User: The target is a ketosteroid isomerase-like protein from Roseobacteraceae.

Target sequence: MKMDKKQIIKDWFQRVWIDMDLDAVDEYFEPDTEAEGLLPDFGIGPNDFKVFVPMCRALLESLEVHVDKVLEEGNWVSAITSMRAVNPTTGQPFAAHGQLFCRFKEDKIVEAYNAFDYLSFFTQLGYLPPQSLELGLTGQKIA

Starting minibinder: PTLAEQLRSMLLFALEEFGNKEGGVFVFLLALRSAKAGRISDDDFDRLLAILDRYVPPDVPVPVGEALYRMIADYLRRRAAR

The predicted pose of the binder on its target:
Amino acid sequence: MKMDKKQIIKDWFQRVWIDMDLDAVDEYFEPDTEAEGLLPDFGIGPNDFKVFVPMCRALLESLEVHVDKVLEEGNWVSAITSMRAVNPTTGQPFAAHGQLFCRFKEDKIVEAYNAFDYLSFFTQLGYLPPQSLELGLTGQKIA
Amino acid sequence: PTLAEQLRSMLLFALEEFGNKEGGVFVFLLALRSAKAGRISDDDFDRLLAILDRYVPPDVPVPVGEALYRMIADYLRRRAAR
Repeated sequence: MKMDKKQIIKDWFQRVWIDMDLDAVDEYFEPDTEAEGLLPDFGIGPNDFKVFVPMCRALLESLEVHVDKVLEEGNWVSAITSMRAVNPTTGQPFAAHGQLFCRFKEDKIVEAYNAFDYLSFFTQLGYLPPQSLELGLTGQKIA
Repeated sequence: PTLAEQLRSMLLFALEEFGNKEGGVFVFLLALRSAKAGRISDDDFDRLLAILDRYVPPDVPVPVGEALYRMIADYLRRRAAR
């Protein structure tokens, strides 16, 4: 059976993150799989996503997700994504980027790693001081 | 502060101060995962659950809360079987 892992990744964002079809989460992950890199101390399993996604969406007025680059090698897929959203407090649009790296067994994800730009995301939402990244890069303590 | 104290502060901030039910449900997910990992005691877990129940009771329809309460019930069943 031909597997189109690139399309599976695109469908994942559309169905779960955009359409909020949370029951669809179980179609993408083996039950015991946990995605790494979204939280500091825990992986995110299928049931955890059903809580995590609505929590994240509640911070935003709107959301678009684009899969900007996708590479496939064997059972692995790497993607660069961009999100575009509207800050509900200011009404201003903003964007942030993420990366994912996951391994498939047949059509299901069995191993996943994420790097999302939370610093830019929370700074643009106004939850962190302006220029938090730049201050940190100088070695200056932000708080 | 201990992990349980941190989780309690985050939970009360989300639910009581901020009125953010989705955020509160998420903070409790963190508590549940911490309990499964043995990082907070059964007593601390039960105290955190009492807070959740006060602000997001299981008989009030909050879509994300339904999934969490199902996970909580499964966890408590397994804990009772230990």

Every structure and outcome here comes from computational prediction rather than from an assay.

Should the E22D/F26I mutant bind the target worse than the starting design?

Expert: Yes, it is predicted to bind worse. In the starting binder, Phe26 on helix 2 rests against the target's hydrophobic Leu39, Val51, Phe52 and Met55, while Glu22 only grazes target Pro54, Met55 and Ala58. The mutant cannot be placed reliably. Losing the ring may be the main cost, but the replacements are not separated here.

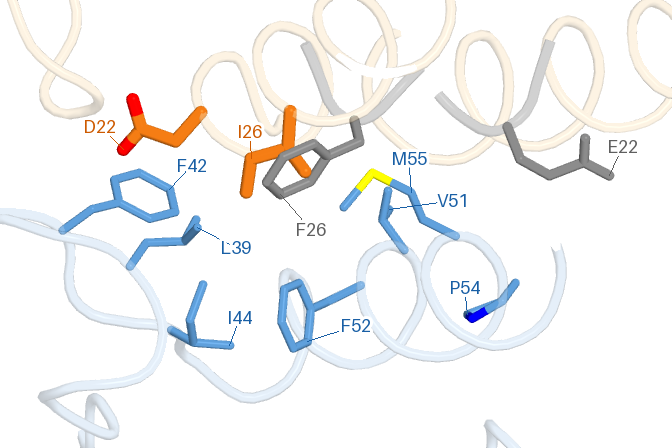
E22D/F26I near target Leu39, Val51, Phe52, Pro54 and Met55, with old side chains gray, new ones orange and target residues blue. Here and below, any dashes link polar atoms that lie close in one sampled model; the description keeps to bonds found in a majority of the models.

User: What does G23N/F26L do to binding strength?

Expert: Predicted binding strength decreases, and the binder's position is uncertain. Its Gly23 lightly brushes target Met55, so asparagine might crowd that spot. Leucine keeps position 26 hydrophobic, but may cover the patch less well than a flat ring.

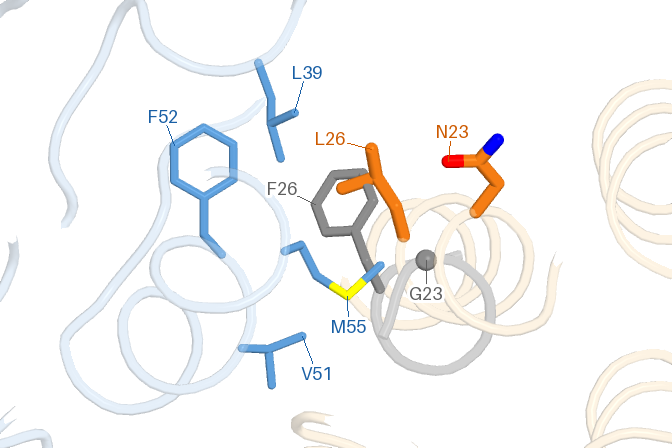
G23N/F26L beside target Leu39, Val51, Phe52 and Met55.

User: Does L29V/R33Q lose or gain affinity?

Expert: It loses predicted affinity, with no dependable bound arrangement. On binder helix 2, Leu29 lies against target Asp48 and Val51. Binder Arg33 forms salt bridges with target Glu34 and Asp48, leans on Phe42 and hydrogen-bonds to the Gly43 backbone. Glutamine lacks the charge for those bridges and valine has less reach than leucine, so either could be responsible.

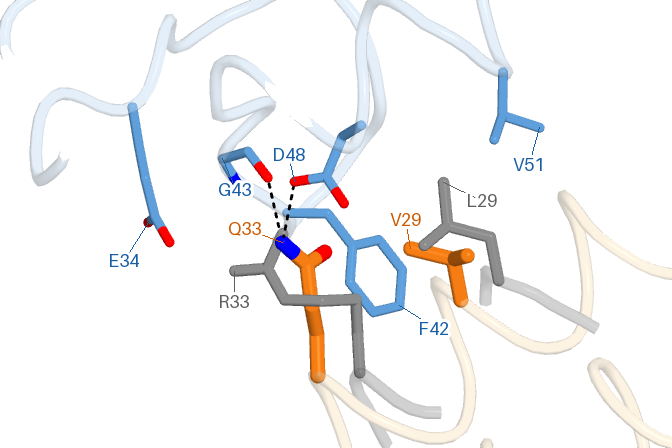
L29V/R33Q with target Glu34, Phe42, Gly43, Asp48 and Val51.

User: Does L29I alone disrupt association with the target?

Expert: Yes, modelled association is weakened, and the new contacts are unresolved. Isoleucine matches leucine in size and hydrophobicity but branches closer to the backbone, which suggests that shape matters against target Asp48 and Val51.

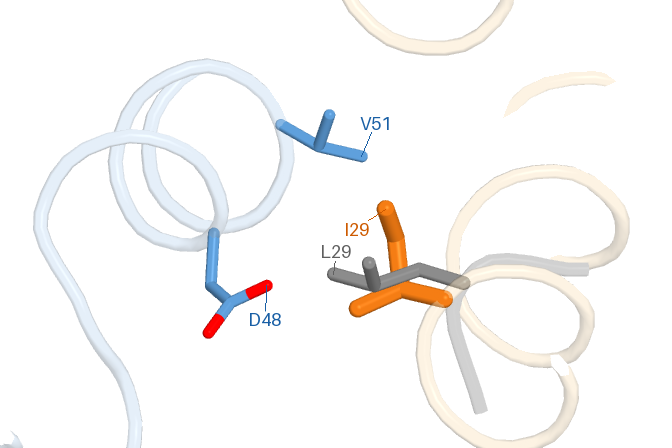
L29I next to target Asp48 and Val51.

User: What is the verdict on S34I/R39K?

Expert: Unfavourable; computed binding goes down. Binder Ser34 just reaches target Phe42, and Arg39, in the following loop, skims target Asp41 and Phe42. With no trustworthy placement for the mutant, these faint contacts do not explain the loss.

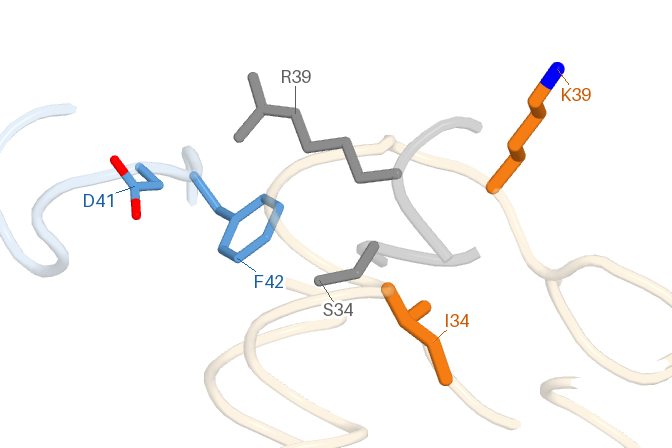
S34I/R39K laid onto the starting design's pose, near target Asp41 and Phe42.

User: Can F26L/L29H be regarded as beneficial for engaging the target?

Expert: No, it is predicted to be detrimental, and no clear binding mode emerges. Binder Phe26 and Leu29 both cover target Val51. Shrinking one and making the other more polar probably erodes that shared hydrophobic surface.

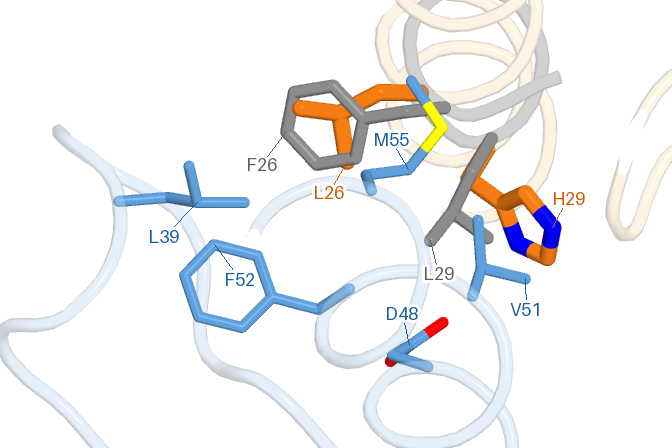
F26L/L29H with target Leu39, Asp48, Val51, Phe52 and Met55.

User: Should F26M/R39V bind worse than the best design so far?

Expert: Yes, it is expected to bind worse than the start, which still leads. Flexible methionine may be a poor substitute for the ring of binder Phe26, while valine at 39 removes a positive charge near target Asp41. Both ideas are tentative, since the mutant's docking is uncertain.

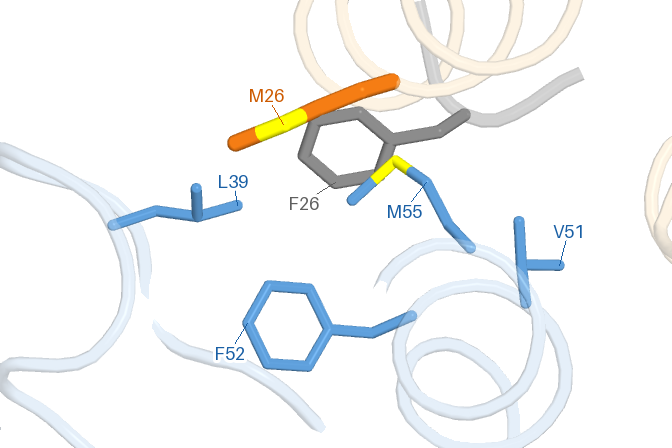
F26M among target Leu39, Val51, Phe52 and Met55.

User: How does R33E/R39K affect binding strength?

Expert: Computed binding strength decreases, without a reliable pose. Lysine preserves the charge at binder position 39, but glutamate reverses it at 33, where arginine pairs with target Glu34 and Asp48. Repulsion is a plausible cause.

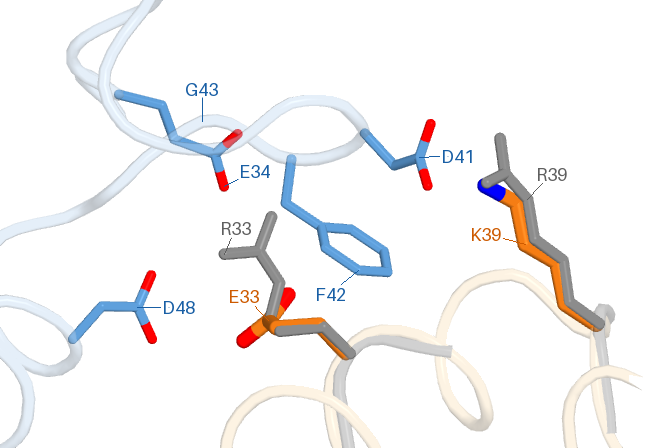
R33E/R39K overlaid on the starting design's pose, with target Glu34, Asp41, Phe42, Gly43 and Asp48.

User: Does R33K lose or gain affinity?

Expert: It gains a great deal of predicted affinity and becomes the best design so far. Like arginine, binder Lys33 bridges to target Glu34 and Asp48, rests on Phe42 and hydrogen-bonds to the Gly43 backbone. Elsewhere, binder Arg39 gains a salt bridge with target Asp41. The slimmer lysine may let this region settle more comfortably, though its own contacts do not explain so large a gain.

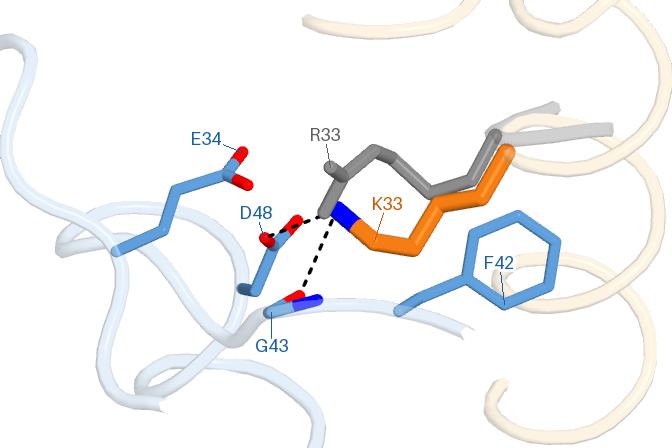
R33K with target Glu34, Phe42, Gly43 and Asp48.

User: With Lys33 carried forward, does K33F disrupt association?

Expert: Yes, predicted association is severely disrupted, and the binder has no well-defined placement. Phenylalanine could in principle lie against target Phe42, but its side chain can neither pair with Glu34 and Asp48 nor donate a hydrogen bond to Gly43. The site appears to need a positive charge.

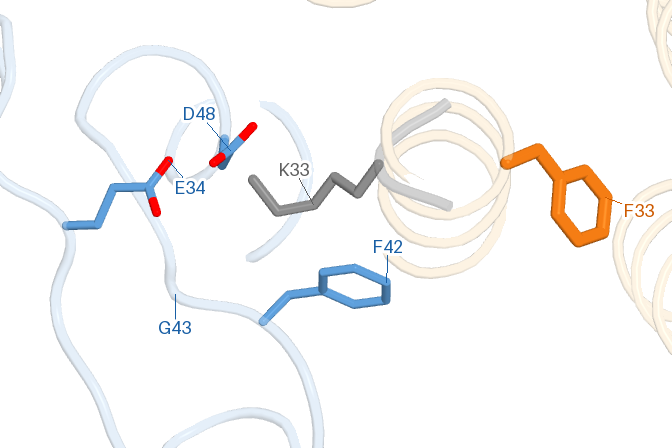
K33F laid onto the earlier design's pose, beside target Glu34, Phe42, Gly43 and Asp48.

User: What verdict would you give S34D?

Expert: Strongly unfavourable; expected binding falls far below that of the R33K design. Binder Ser34 has only glancing contact with target Phe42, and the mutant's pose is uncertain, so contacts offer little explanation. An added negative charge may be unwelcome near this acidic part of the target.

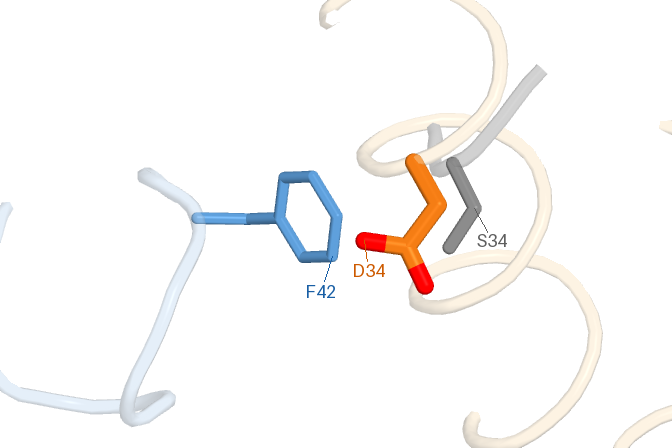
S34D superimposed on the earlier design's pose, near target Phe42.

User: Is V64G beneficial for engaging the target?

Expert: Yes, the predicted benefit is large, and it joins R33K in the best design so far. Val64, in a binder loop, presses on target Pro54. Gly64 only skims target Leu22, Lys50, Val51 and Pro54, but the binder's Pro63 now settles against Pro54. Glycine's small size and backbone freedom may let the loop fit more closely.

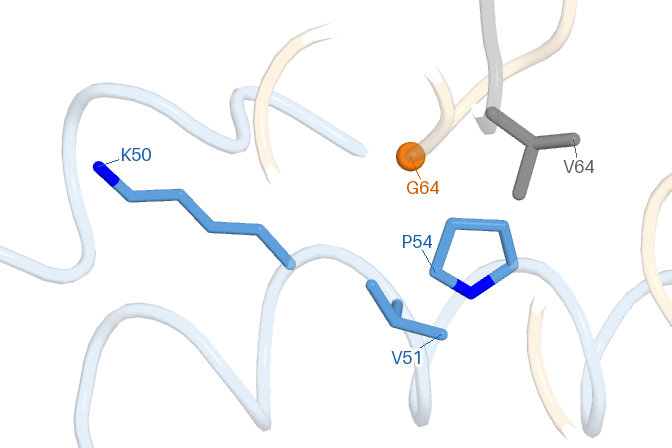
V64G near target Lys50, Val51 and Pro54.

User: Should F26Y/L30M bind worse than that R33K/V64G design?

Expert: Yes, far worse in the prediction. Binder Tyr26 keeps target Leu39 and Met55 but loses the packing on Val51 and Phe52 seen with the starting phenylalanine. Binder Met30 sits against target Leu39, which Leu30 only brushes. The tyrosine hydroxyl may suit this nonpolar patch poorly, although methionine could share the blame.

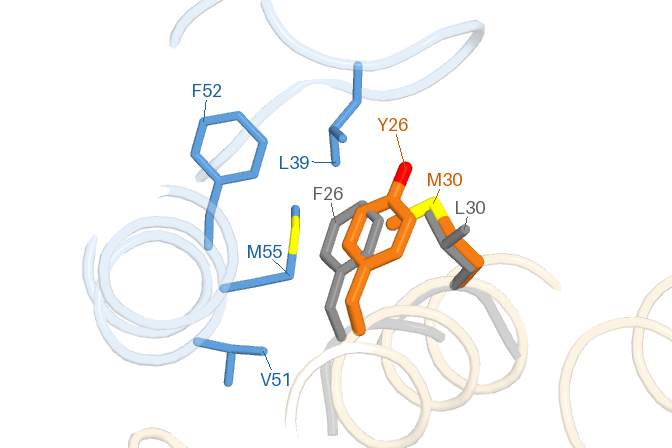
F26Y/L30M with target Leu39, Val51, Phe52 and Met55.

User: What is the impact of F18R/V25Q on binding strength?

Expert: Predicted binding strength increases, and both replacements are carried forward. Binder position 18, on helix 1, makes no persistent target contact with either side chain. On helix 2, Gln25 only grazes target Val51, where Val25 sits snugly. Binder Pro63 gains contact with target Met20, while Lys33 loses its bridge to target Glu34. These mixed changes do not clearly explain the gain, and neither replacement can be credited alone.

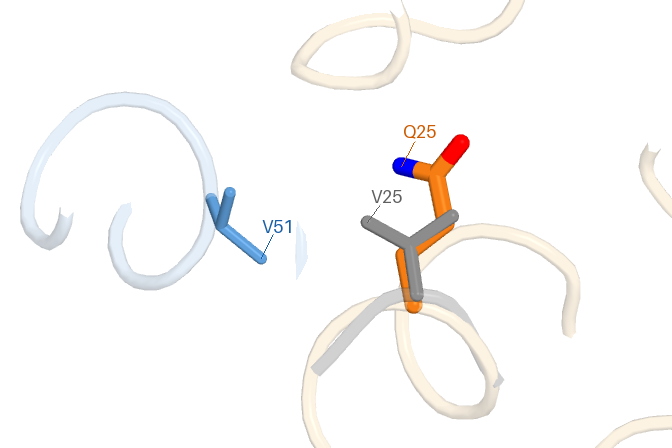
V25Q beside target Val51.

User: Does L29K/K33R lose or gain affinity relative to the best design so far?

Expert: It loses heavily in computed affinity. Binder Lys29 retains leucine's contacts with target Asp48 and Val51 and adds a salt bridge to Asp48. Binder Arg33 keeps target Phe42 and Gly43 but pairs with Glu34 instead of Asp48, and binder Leu30 picks up Phe42. Lys29 may compete with position 33 for Asp48 while putting a charge beside hydrophobic Val51. An added salt bridge does not guarantee a better interface.

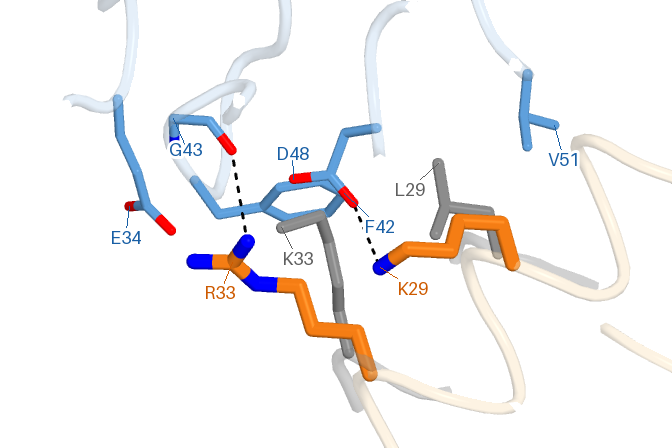
L29K/K33R with target Glu34, Phe42, Gly43, Asp48 and Val51.

User: Does F26I on its own disrupt association?

Expert: Yes, modelled association is weaker than for the best design so far. Binder Ile26 holds on to target Phe52 and Met55 but trades Leu39 for Val51. Binder Glu22 gains packing on target Met55, and binder Leu30 on target Leu39, apparently without making up the difference. This isolated replacement suggests that the flat ring fits better than a branched chain.

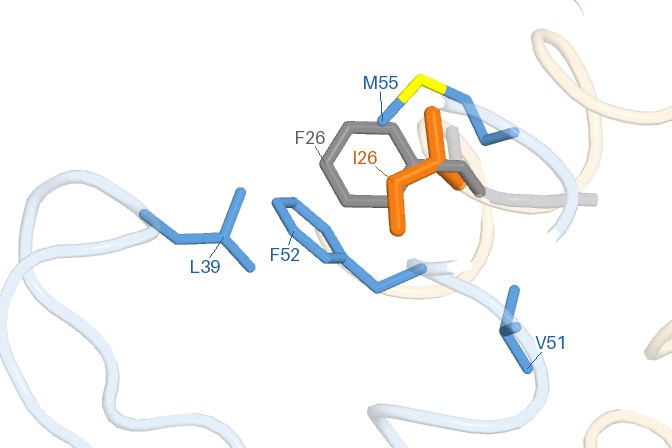
F26I among target Leu39, Val51, Phe52 and Met55.

User: Which design is best overall, and what does this target want from a binder?

Expert: The best carries F18R/V25Q/R33K/V64G. It ranks far above the start, and its predicted interface is confident.

Final sequence: PTLAEQLRSMLLFALEERGNKEGGQFVFLLALKSAKAGRISDDDFDRLLAILDRYVPPDVPVPGGEALYRMIADYLRRRAAR

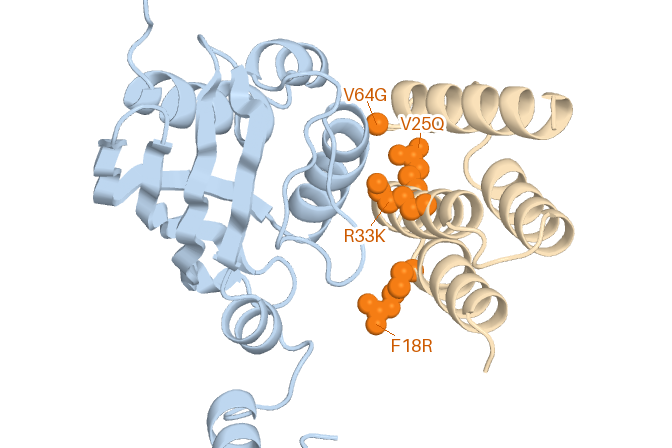
The whole final complex, with the target pale blue, the binder pale orange and side chains that differ from the start as orange spheres.

The predictions favor an interface built around binder helix 2. Position 26 suits phenylalanine, against target Leu39, Phe52 and Met55. Position 29 suits leucine, against target Asp48 and Val51. Position 33 does best with lysine, which pairs with target Asp48, lies on Phe42 and hydrogen-bonds to the Gly43 backbone.

Around that core, binder Glu22 meets target Pro54 and Ala58, while Ala67, Leu68 and Met71 on binder helix 4 meet target Lys50, Val51 and Asn47, respectively. In the binder loop, glycine is favored at 64, with Pro63 resting on target Met20 and Pro54. Binder Arg18 and Gln25 are supported only as a pair.

The predictions argue against isoleucine at binder position 26 or 29, phenylalanine at 33 and aspartate at 34. Leucine, methionine or tyrosine at 26, valine, histidine or lysine at 29, and glutamine or glutamate at 33 also fare poorly, though each appears only alongside another replacement.